# An antibody Fv against a Halorubraceae response regulator

The target is a response regulator from Halorubraceae, possibly a single domain of the protein, and the binder is an antibody Fv of 241 residues. Every structure and every change in binding described here comes from a computational model's assessment of predicted interfaces, not from experiment.

Target sequence: MRDQNESIKILHVDDEPGFADMAATFIEREDVRFNLKTVTSPDEGLQHIKTEPVDCIVSEHDMPEQTGIEFLESVRDEYTSLPFILYTGKGSETIAS

Starting design: VH: QVQLVQSGAEVKKPGSSVKVSCKASGGTSRVDSISWVRQAPGQGLEWMGWIFRIFGLANYAQKFQGRVIITADESSNTAYMELNSLKSEDTAVYYCAKKRDNGNVLELGPGSFYFNIWGQGTMVTVSS VL: DIVLTQTPLSLPVSLGDQASISCRSSQSLLGSNGNTGLHWYLQKPGQSPKLLIYKASNRASGVPDRFSGSGSGTDFTLKISRVEAEDLGVYFCSQSLQLSSVTFGAGTKLELK

The predicted pose of the binder on its target:
């Protein structure tokens, strides 16, 4: 189980990864430690999960070849309880704003 | 079904602090957010802030910035709201609220903050 | 902050009446994800609020079909086709267009004449 001194390992999946909103939402919080890995497709995300520990997935929904919901379905085929956040609103999800 | 059970009523003096607990029971999701909403007697509802439990990340309504601290204890499935420097106008019922669990999946986006599960409320009375 | 204006503030009815409650937003509640961030709650005396309608028109689980929500942009309506005693209480609209700012209307009290 993770203690308070370990980083939270986040897999971020977004086909257009040059975005401040996700980083601002998670990285700028001084009281939480994150290890954020960004990939640009669901296929890369699935490969990453197989080789690296991941505590939570944060996925964009609007992706051209495979939506975030379709990605979730693929993840659930093998990772039935892995925490998954579906982000549906490009640029408007800045928590701090 | 998830239930939110809050700590009991409190009577406080001006200038003191109060810490209200909200325990989630019957739930299975590790991905959720807990919001705090208060209601002064005879008044409407006022959102105070929320916390992502898995991340321990809290966000506060601008009005309460600097006075409210929202925390969570993962081992006990309990969220806390602490309000400092109490005044008589802080007399209110304090609710915790969340969306129903959805298999360790949480949608974030415009329109995603609506609450189908509410705690029973905690009356906090501030009087000298 | 987005201001929600409810009308009327008090709505006297007889049981069996049709009731209609308005909520107007100071700005559009249409999100970039295509969702409308307007929700409706009922609070009965001495109880916690209960979600009725989410995202303008979706009925929450367990809510009778006599409740319906409609509207878009800035103007929204909650309708009760046939008021029952259990429907009496205060109705609040709420908006969650942004995660950092949730606001509520002042409430509409549905009460017997």
């Amino acid at each position: 189980m993770r203690d308070q001194n370990e980083s939270i390992k986040i897999l971020h999946v977004d086909d257009e990864p040059g975005f401040a909103d996700m980083a601002a939402t998670f990285i700028e919080r001084e009281d939480v430690r994150f290890n954020l890995k960004t990939v640009t497709s669901p296929d890369e995300g699935l490969q990453h999960i197989k080789t690296e520990p991941v505590d939570c997935i944060v996925s964009e929904h609007d992706m051209p070849e495979q939506t975030g919901i379709e990605f979730l379905e693929s993840v659930r085929d093998e990772y039935t309880s892995l925490p998954f956040i579906l982000y549906t609103g490009k640029g408007s999800e800045t928590i701090a704003s | 079904q998830v239930q939110l059970v809050q700590s009991g009523a409190e009577v406080k003096k001006p200038g003191s602090s109060v810490k209200v607990s909200c325990k989630a029971s019957g739930g299975t999701s590790r991905v959720d957010s807990i919001s705090w909403v208060r209601q002064a007697p005879g008044q409407g509802l006022e959102w105070m802030g929320w916390i992502f439990r898995i991340f321990g990340l809290a966000n506060y309504a601008q009005k309460f910035q600097g006075r409210v601290i929202i925390t969570a204890d993962e081992s006990s499935n309990t969220a806390y709201m602490e309000l400092n420097s109490l005044k008589s106008e802080d007399t209110a019922v304090y609710y915790c609220a969340k969306k129903r669990d959805n298999g360790n999946v949480l949608e974030l986006g415009p329109g995603s903050f609506y609450f189908n599960i509410w705690g029973q409320g905690t009356m906090v009375t501030v009087s000298s | 902050d987005i201001v929600l204006t409810q009308t009327p503030l008090s709505l006297p009815v007889s049981l069996g009446d049709q009731a209609s409650i308005s909520c107007r937003s100071s700005q559009s509640l249409l999100g970039s994800n295509g969702n409308t961030g307007l929700h409706w709650y009922l609070q009965k005396p001495g109880q916690s609020p209960k979600l009725l309608i989410y995202k303008a028109s979706n009925r929450a689980s367990g809510v009778p079909d006599r409740f319906s929500g409609s509207g878009s942009g800035t103007d929204f309506t909650l309708k009760i086709s046939r008021v029952e005693a259990e429907d009496l209480g205060v109705y609040f609209c709420s908006q969650s267009l942004q995660l950092s700012s949730v606001t509520f209307g002042a409430g509409t009290k549905l009460e017997l004449k």

Binder residues carry H: or L: for the heavy or light chain, numbered sequentially along each. Unprefixed residues belong to the target.

In the starting design, CDR-H3 lies along a target strand, with H:Asn104, H:Leu106 and H:Leu108 making backbone hydrogen bonds to Phe84, Leu86 and Thr88. From CDR-H2, H:Phe55 sits among Ile8, Ile10, Phe26, Phe34 and Ile85. The light chain meets Thr88, Ser92 and Glu93. Each round tests a replacement against the incumbent, the best design so far.

## Round 1: L:p.Asn33Arg

With L:p.Asn33Arg, predicted affinity decreases sharply. The CDR-L1 asparagine packs against Thr88 and hydrogen-bonds to it, whereas the arginine variant has no reliable pose. A long, charged side chain probably cannot reproduce that short-range contact.

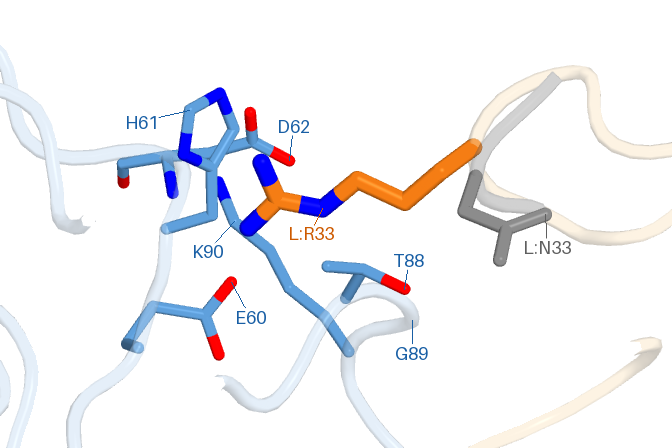
L:p.Asn33Arg laid onto the earlier pose near Thr88, Gly89 and Lys90, with the old side chain gray, the new one orange and target residues blue. Dashes in these pictures mark polar contacts in a single prediction; a bond that most other predictions lack is treated as absent in the text.

## Round 2: H:p.Gly109Lys

H:p.Gly109Lys makes the Fv far less likely to bind, by the model. This CDR-H3 glycine only grazes Thr88, yet with lysine the complex cannot be placed with confidence. The loop may need glycine's small size or its backbone freedom.

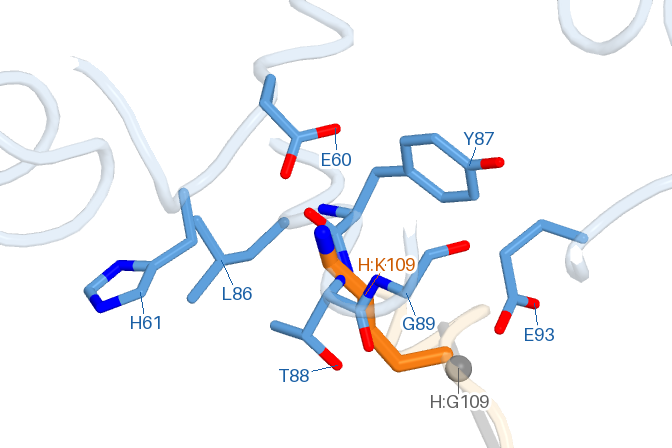
H:p.Gly109Lys laid onto the earlier pose near Tyr87, Thr88 and Glu93.

## Round 3: H:p.Leu57Ile

H:p.Leu57Ile leaves predicted affinity about level. Leucine in CDR-H2 rests on Phe26, Arg29 and Phe34; isoleucine keeps only the two aromatic partners, which apparently suffice. The incumbent stays.

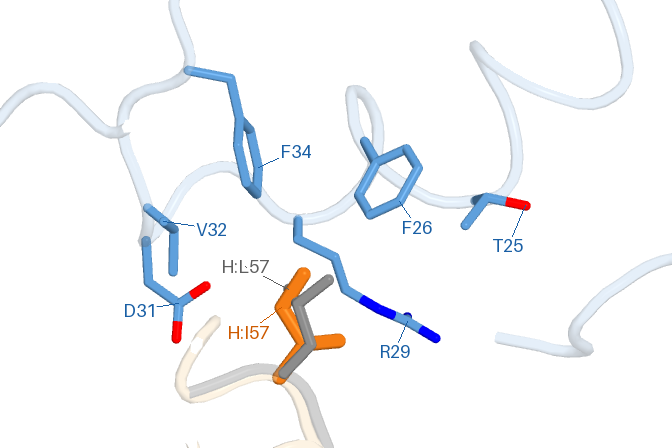
H:p.Leu57Ile beside Phe26, Arg29 and Phe34.

## Round 4: H:p.Gly109Arg

Predicted affinity decreases steeply with H:p.Gly109Arg. Glycine's light touch on Thr88 again gives way to an uncertain pose. Although Glu60 and Glu93 lie nearby, neither long cationic residue helps, suggesting that space or loop shape outweighs charge attraction.

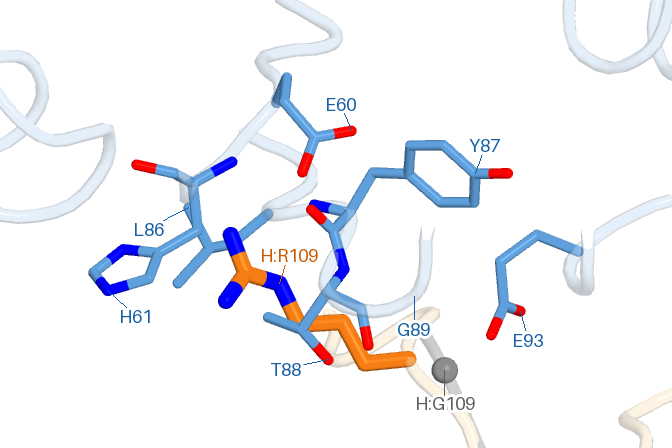
H:p.Gly109Arg laid onto the earlier pose near Glu60, Thr88 and Glu93.

## Round 5: H:p.Leu106Ala

The H:p.Leu106Ala variant is less likely to bind, by the model, and has no dependable pose. Leucine bonds to Phe84 and Leu86 through its backbone, which alanine shares, so those contacts do not explain the loss. The larger side chain may support the extended shape of CDR-H3.

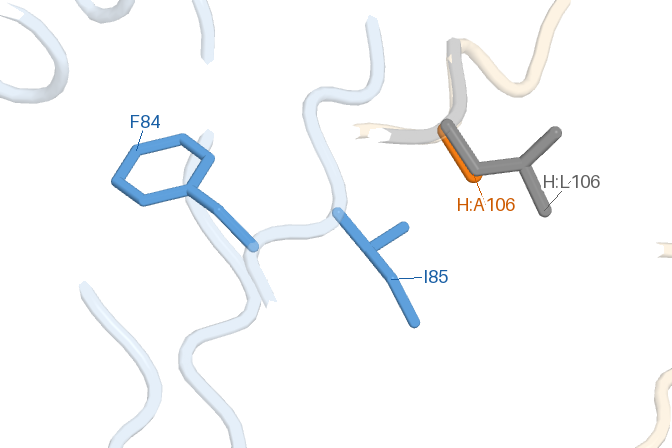
H:p.Leu106Ala beside Phe84 and Ile85.

## Round 6: H:p.Thr28Ser

H:p.Thr28Ser has no appreciable effect on predicted affinity. Neither residue makes lasting contact with the target from this CDR-H1 position, and threonine is retained.

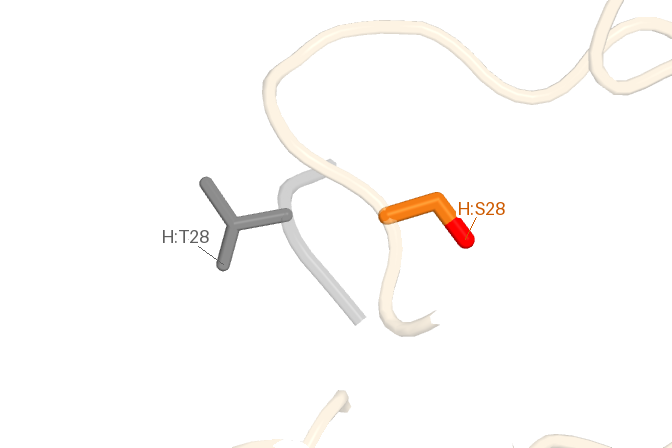
H:p.Thr28Ser, with no target residue close enough to draw.

## Round 7: H:p.Arg30Asn

Predicted affinity holds steady with H:p.Arg30Asn. The CDR-H1 arginine has no stable target partner, and asparagine merely brushes Pro83. The charge seems dispensable, but the incumbent stands.

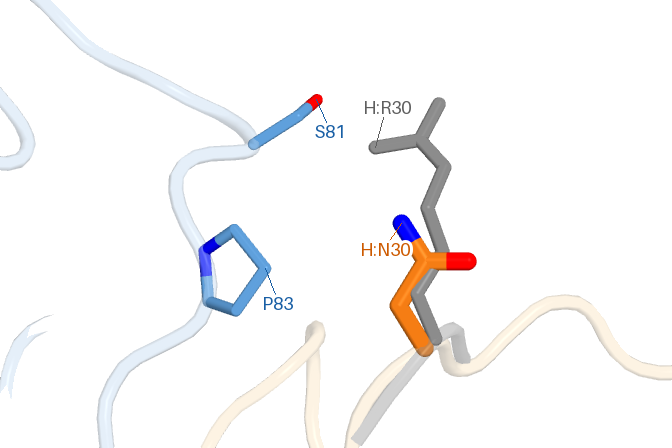
H:p.Arg30Asn near Ser81 and Pro83.

## Round 8: H:p.Phe55Trp

H:p.Phe55Trp decreases predicted affinity. Phenylalanine fills the hydrophobic pocket formed by Ile8, Ile10, Phe26, Phe34 and Ile85, while tryptophan yields no trustworthy pose. Its double ring is probably too large for the space.

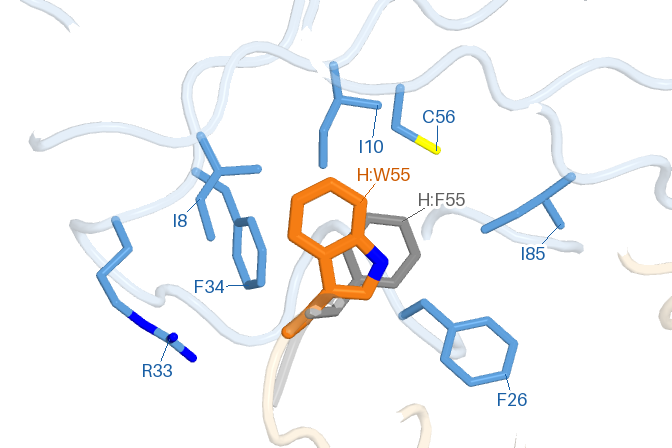
H:p.Phe55Trp among Ile8, Ile10, Phe26, Phe34 and Ile85.

## Round 9: H:p.Val31Trp

With H:p.Val31Trp, the model finds the Fv much less likely to bind. The CDR-H1 valine fits against Pro83 and Ile85; with tryptophan, the model settles on no clear arrangement. The added bulk plausibly crowds the strand that CDR-H3 pairs with.

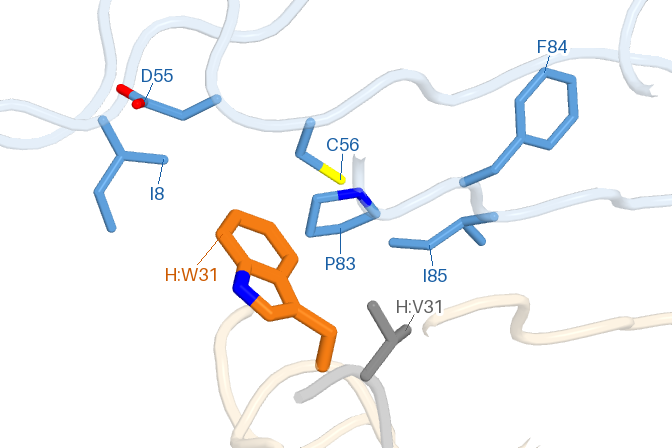
H:p.Val31Trp beside Pro83, Phe84 and Ile85.

## Round 10: H:p.Leu108Ile

H:p.Leu108Ile increases predicted affinity and becomes the incumbent. Packing moves from Ile85 to Tyr87, and the backbone pairing with Leu86 and Thr88 persists, although an additional bond to Thr88 drops out. Elsewhere, H:Leu57 exchanges Phe34 for Thr25, and L:Ser32 bonds to the Gly89 backbone. Beta-branched residues favor extended conformations, so isoleucine may steady the pairing.

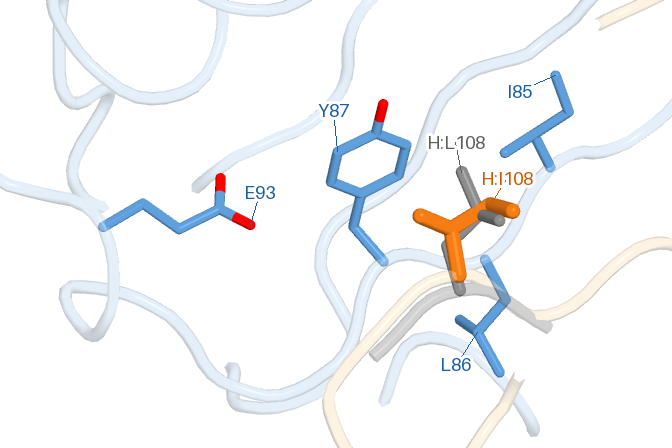
H:p.Leu108Ile beside Ile85, Leu86 and Tyr87.

## Round 11: H:p.Asn104Val

A large decrease in predicted affinity follows H:p.Asn104Val. Asparagine bonds to the Ser81 backbone through its side chain and to Phe84 through its main chain; valine instead packs against Leu86. The pose shifts, H:Val105 takes over the Phe84 bond, and H:Val31 loses Pro83 and Ile85. The asparagine amide appears to hold the loop in register.

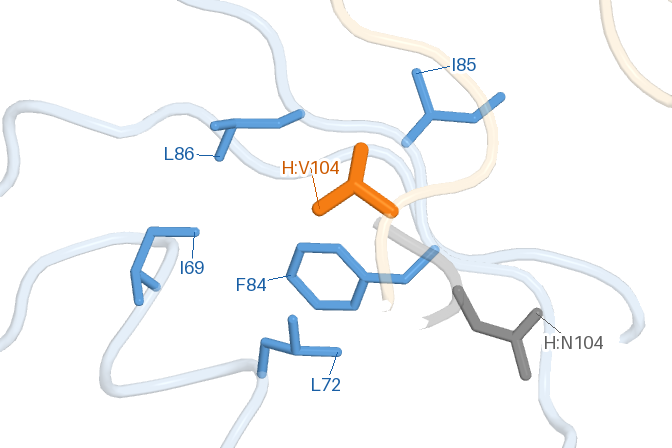
H:p.Asn104Val near Phe84, Ile85 and Leu86, with the old binder laid onto the new pose.

## Round 12: L:p.Gln98Asn

L:p.Gln98Asn barely alters predicted affinity and is not kept. Neither amide engages the target consistently from CDR-L3. The contacts of H:Ile54 with Pro83 and of L:Ser32 with Gly89 disappear at no evident cost.

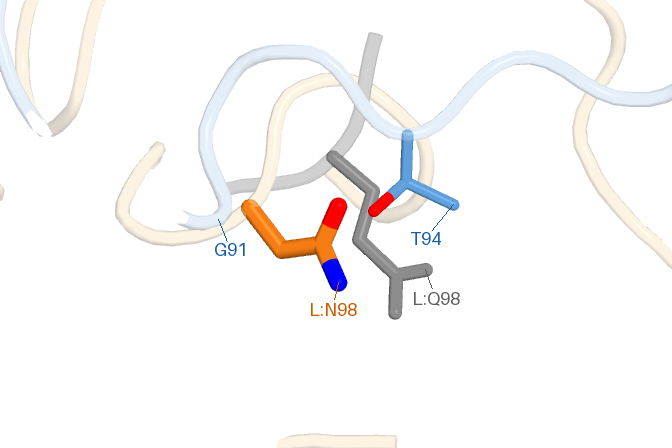
L:p.Gln98Asn near Gly91 and Thr94.

## Round 13: H:p.Ile54Met

H:p.Ile54Met makes the Fv more likely to bind, by the model, and is carried forward. Isoleucine in CDR-H2 leans on Pro83, whereas methionine packs against Asp55 and Cys56. Its longer, flexible side chain probably reaches a surface that the branched one cannot.

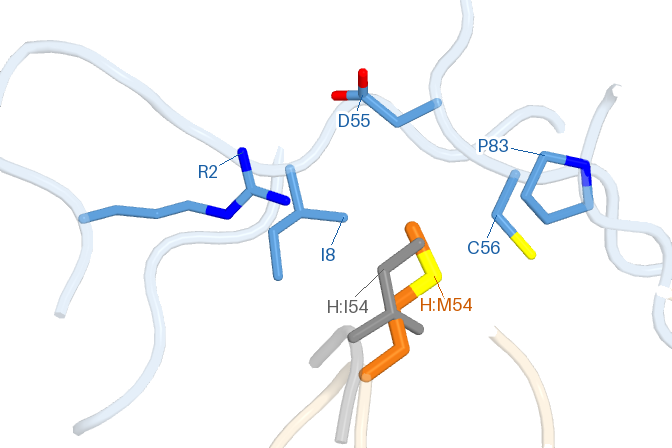
H:p.Ile54Met beside Asp55, Cys56 and Pro83.

## Round 14: H:p.Leu57Tyr

Predicted affinity decreases with H:p.Leu57Tyr. The incumbent's leucine contacts Phe26, Arg29, Phe34 and Ala96, but tyrosine only skims Phe26. In the shifted pose, H:Phe52 gains Phe26 while H:Phe55 loses Ile8. Since isoleucine is tolerated here, the site seems to prefer a compact aliphatic group.

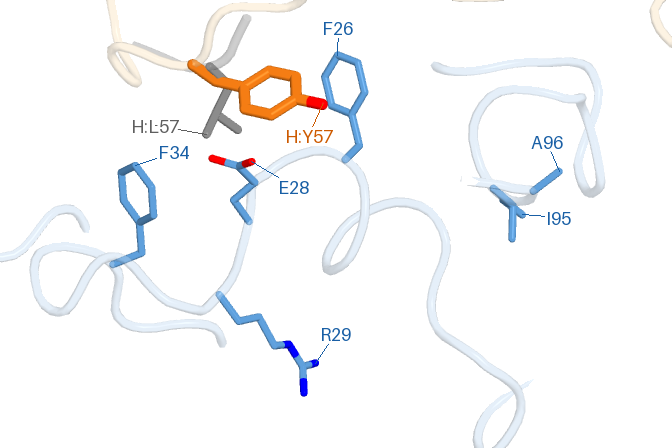
H:p.Leu57Tyr near Phe26, Arg29, Phe34 and Ala96.

## Round 15: L:p.Gln98His

By the model, the L:p.Gln98His variant is about as likely to bind as the incumbent. The pose moves, but histidine, like glutamine, has only a glancing contact with Glu93. Glutamine remains.

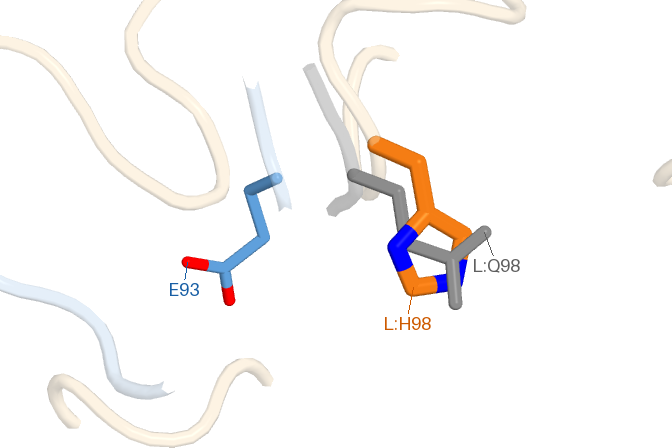
L:p.Gln98His near Glu93.

## Round 16: H:p.Ile108Phe

H:p.Ile108Phe decreases predicted affinity. Phenylalanine keeps the Tyr87 contact and the backbone bonds to Leu86 and Thr88, and even adds Met22, so the contacts alone do not account for the result. Like leucine, it lacks the beta branch that may suit this position.

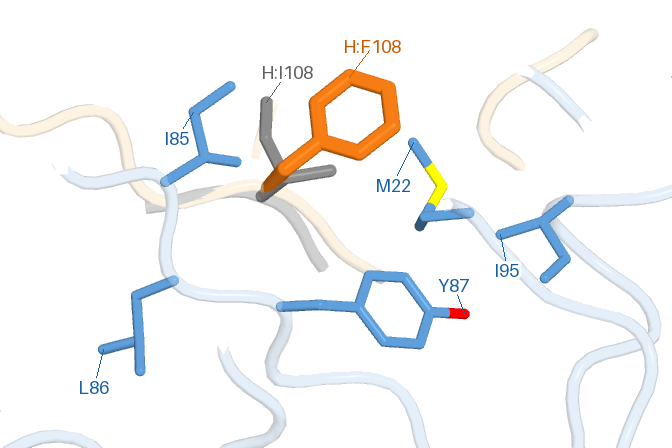
H:p.Ile108Phe beside Met22, Leu86 and Tyr87.

## Round 17: L:p.Ser100Gly

Predicted affinity is essentially unchanged by L:p.Ser100Gly. The CDR-L3 serine's faint contact with Glu93 vanishes, while H:Phe55 gains a backbone bond to Arg33 and L:Leu99 meets Thr94. These small exchanges do not displace the incumbent.

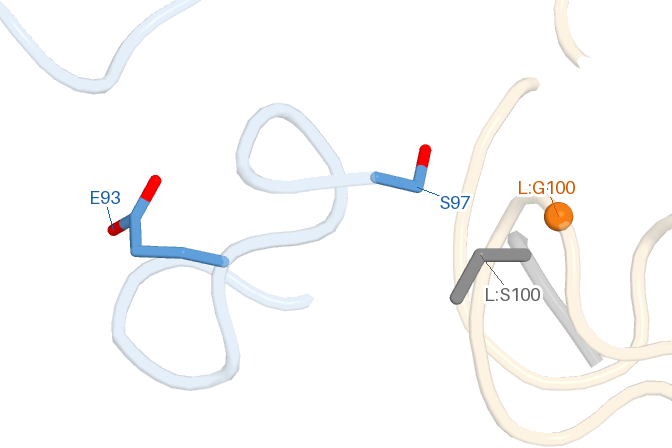
L:p.Ser100Gly near Glu93 and Ser97.

## Round 18: H:p.Glu107Ile

With H:p.Glu107Ile, predicted affinity increases, and the variant becomes the incumbent. Glutamate packs against Thr88 and hydrogen-bonds to it; isoleucine gives that up for Leu86. The pose adjusts, bringing H:Phe52 onto Phe26 and both H:Phe55 and H:Leu57 onto Ile27. A nonpolar, strand-favoring residue may suit this surface better than a carboxylate, which is costly to strip of water.

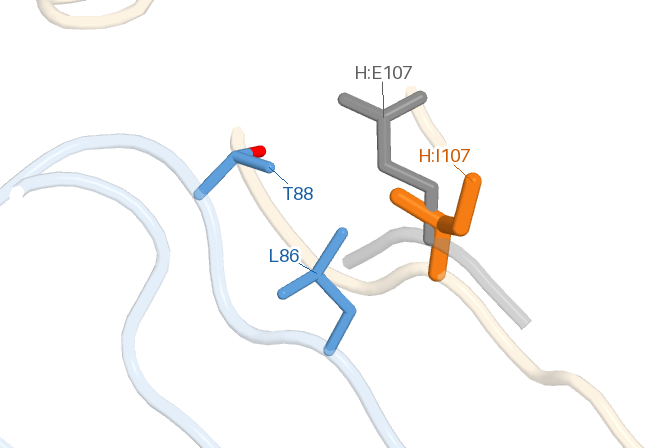
H:p.Glu107Ile beside Leu86 and Thr88.

## The resulting design

The best design carries H:p.Ile54Met/H:p.Glu107Ile/H:p.Leu108Ile. Its predicted affinity is far above that of the start, and its interface is modelled with confidence.

Final design: VH: QVQLVQSGAEVKKPGSSVKVSCKASGGTSRVDSISWVRQAPGQGLEWMGWIFRMFGLANYAQKFQGRVIITADESSNTAYMELNSLKSEDTAVYYCAKKRDNGNVLIIGPGSFYFNIWGQGTMVTVSS VL: DIVLTQTPLSLPVSLGDQASISCRSSQSLLGSNGNTGLHWYLQKPGQSPKLLIYKASNRASGVPDRFSGSGSGTDFTLKISRVEAEDLGVYFCSQSLQLSSVTFGAGTKLELK

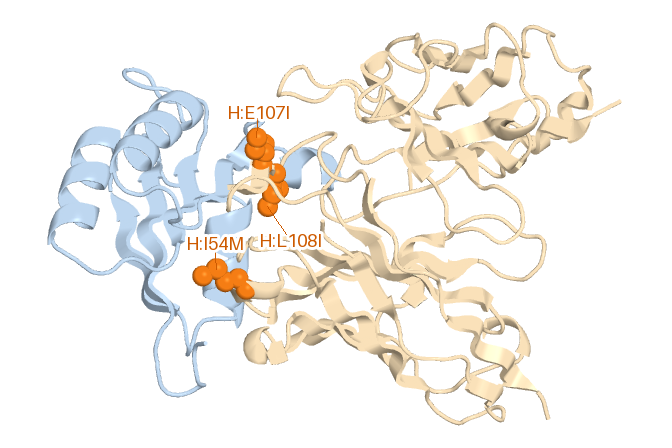
The whole final complex, with the target pale blue, the binder pale orange and side chains that differ from the start as orange spheres.

## What the target wants from a binder

The predictions favor an extended CDR-H3 paired with the strand from Phe84 to Thr88. That pairing does best with H:Asn104 bonding to the Ser81 backbone, leucine rather than alanine at H:106, isoleucines at H:107 and H:108 against Leu86, Ile85 and Tyr87, and glycine at H:109.

On the neighboring hydrophobic face, they favor closely fitted side chains: H:Phe55 in the pocket around Ile8, Ile10 and Phe34, flexible H:Met54 against Asp55 and Cys56, leucine or isoleucine at H:57 on Phe26, and small H:Val31 on Pro83 and Ile85. In the light chain, L:Asn33 supplies a short polar contact to Thr88.

The model disfavors larger aromatic rings at H:31, H:55, H:57 and H:108, long cationic residues at H:109 and L:33, and valine at H:104. The replacements tried at H:28, H:30, L:98 and L:100 make little predicted difference.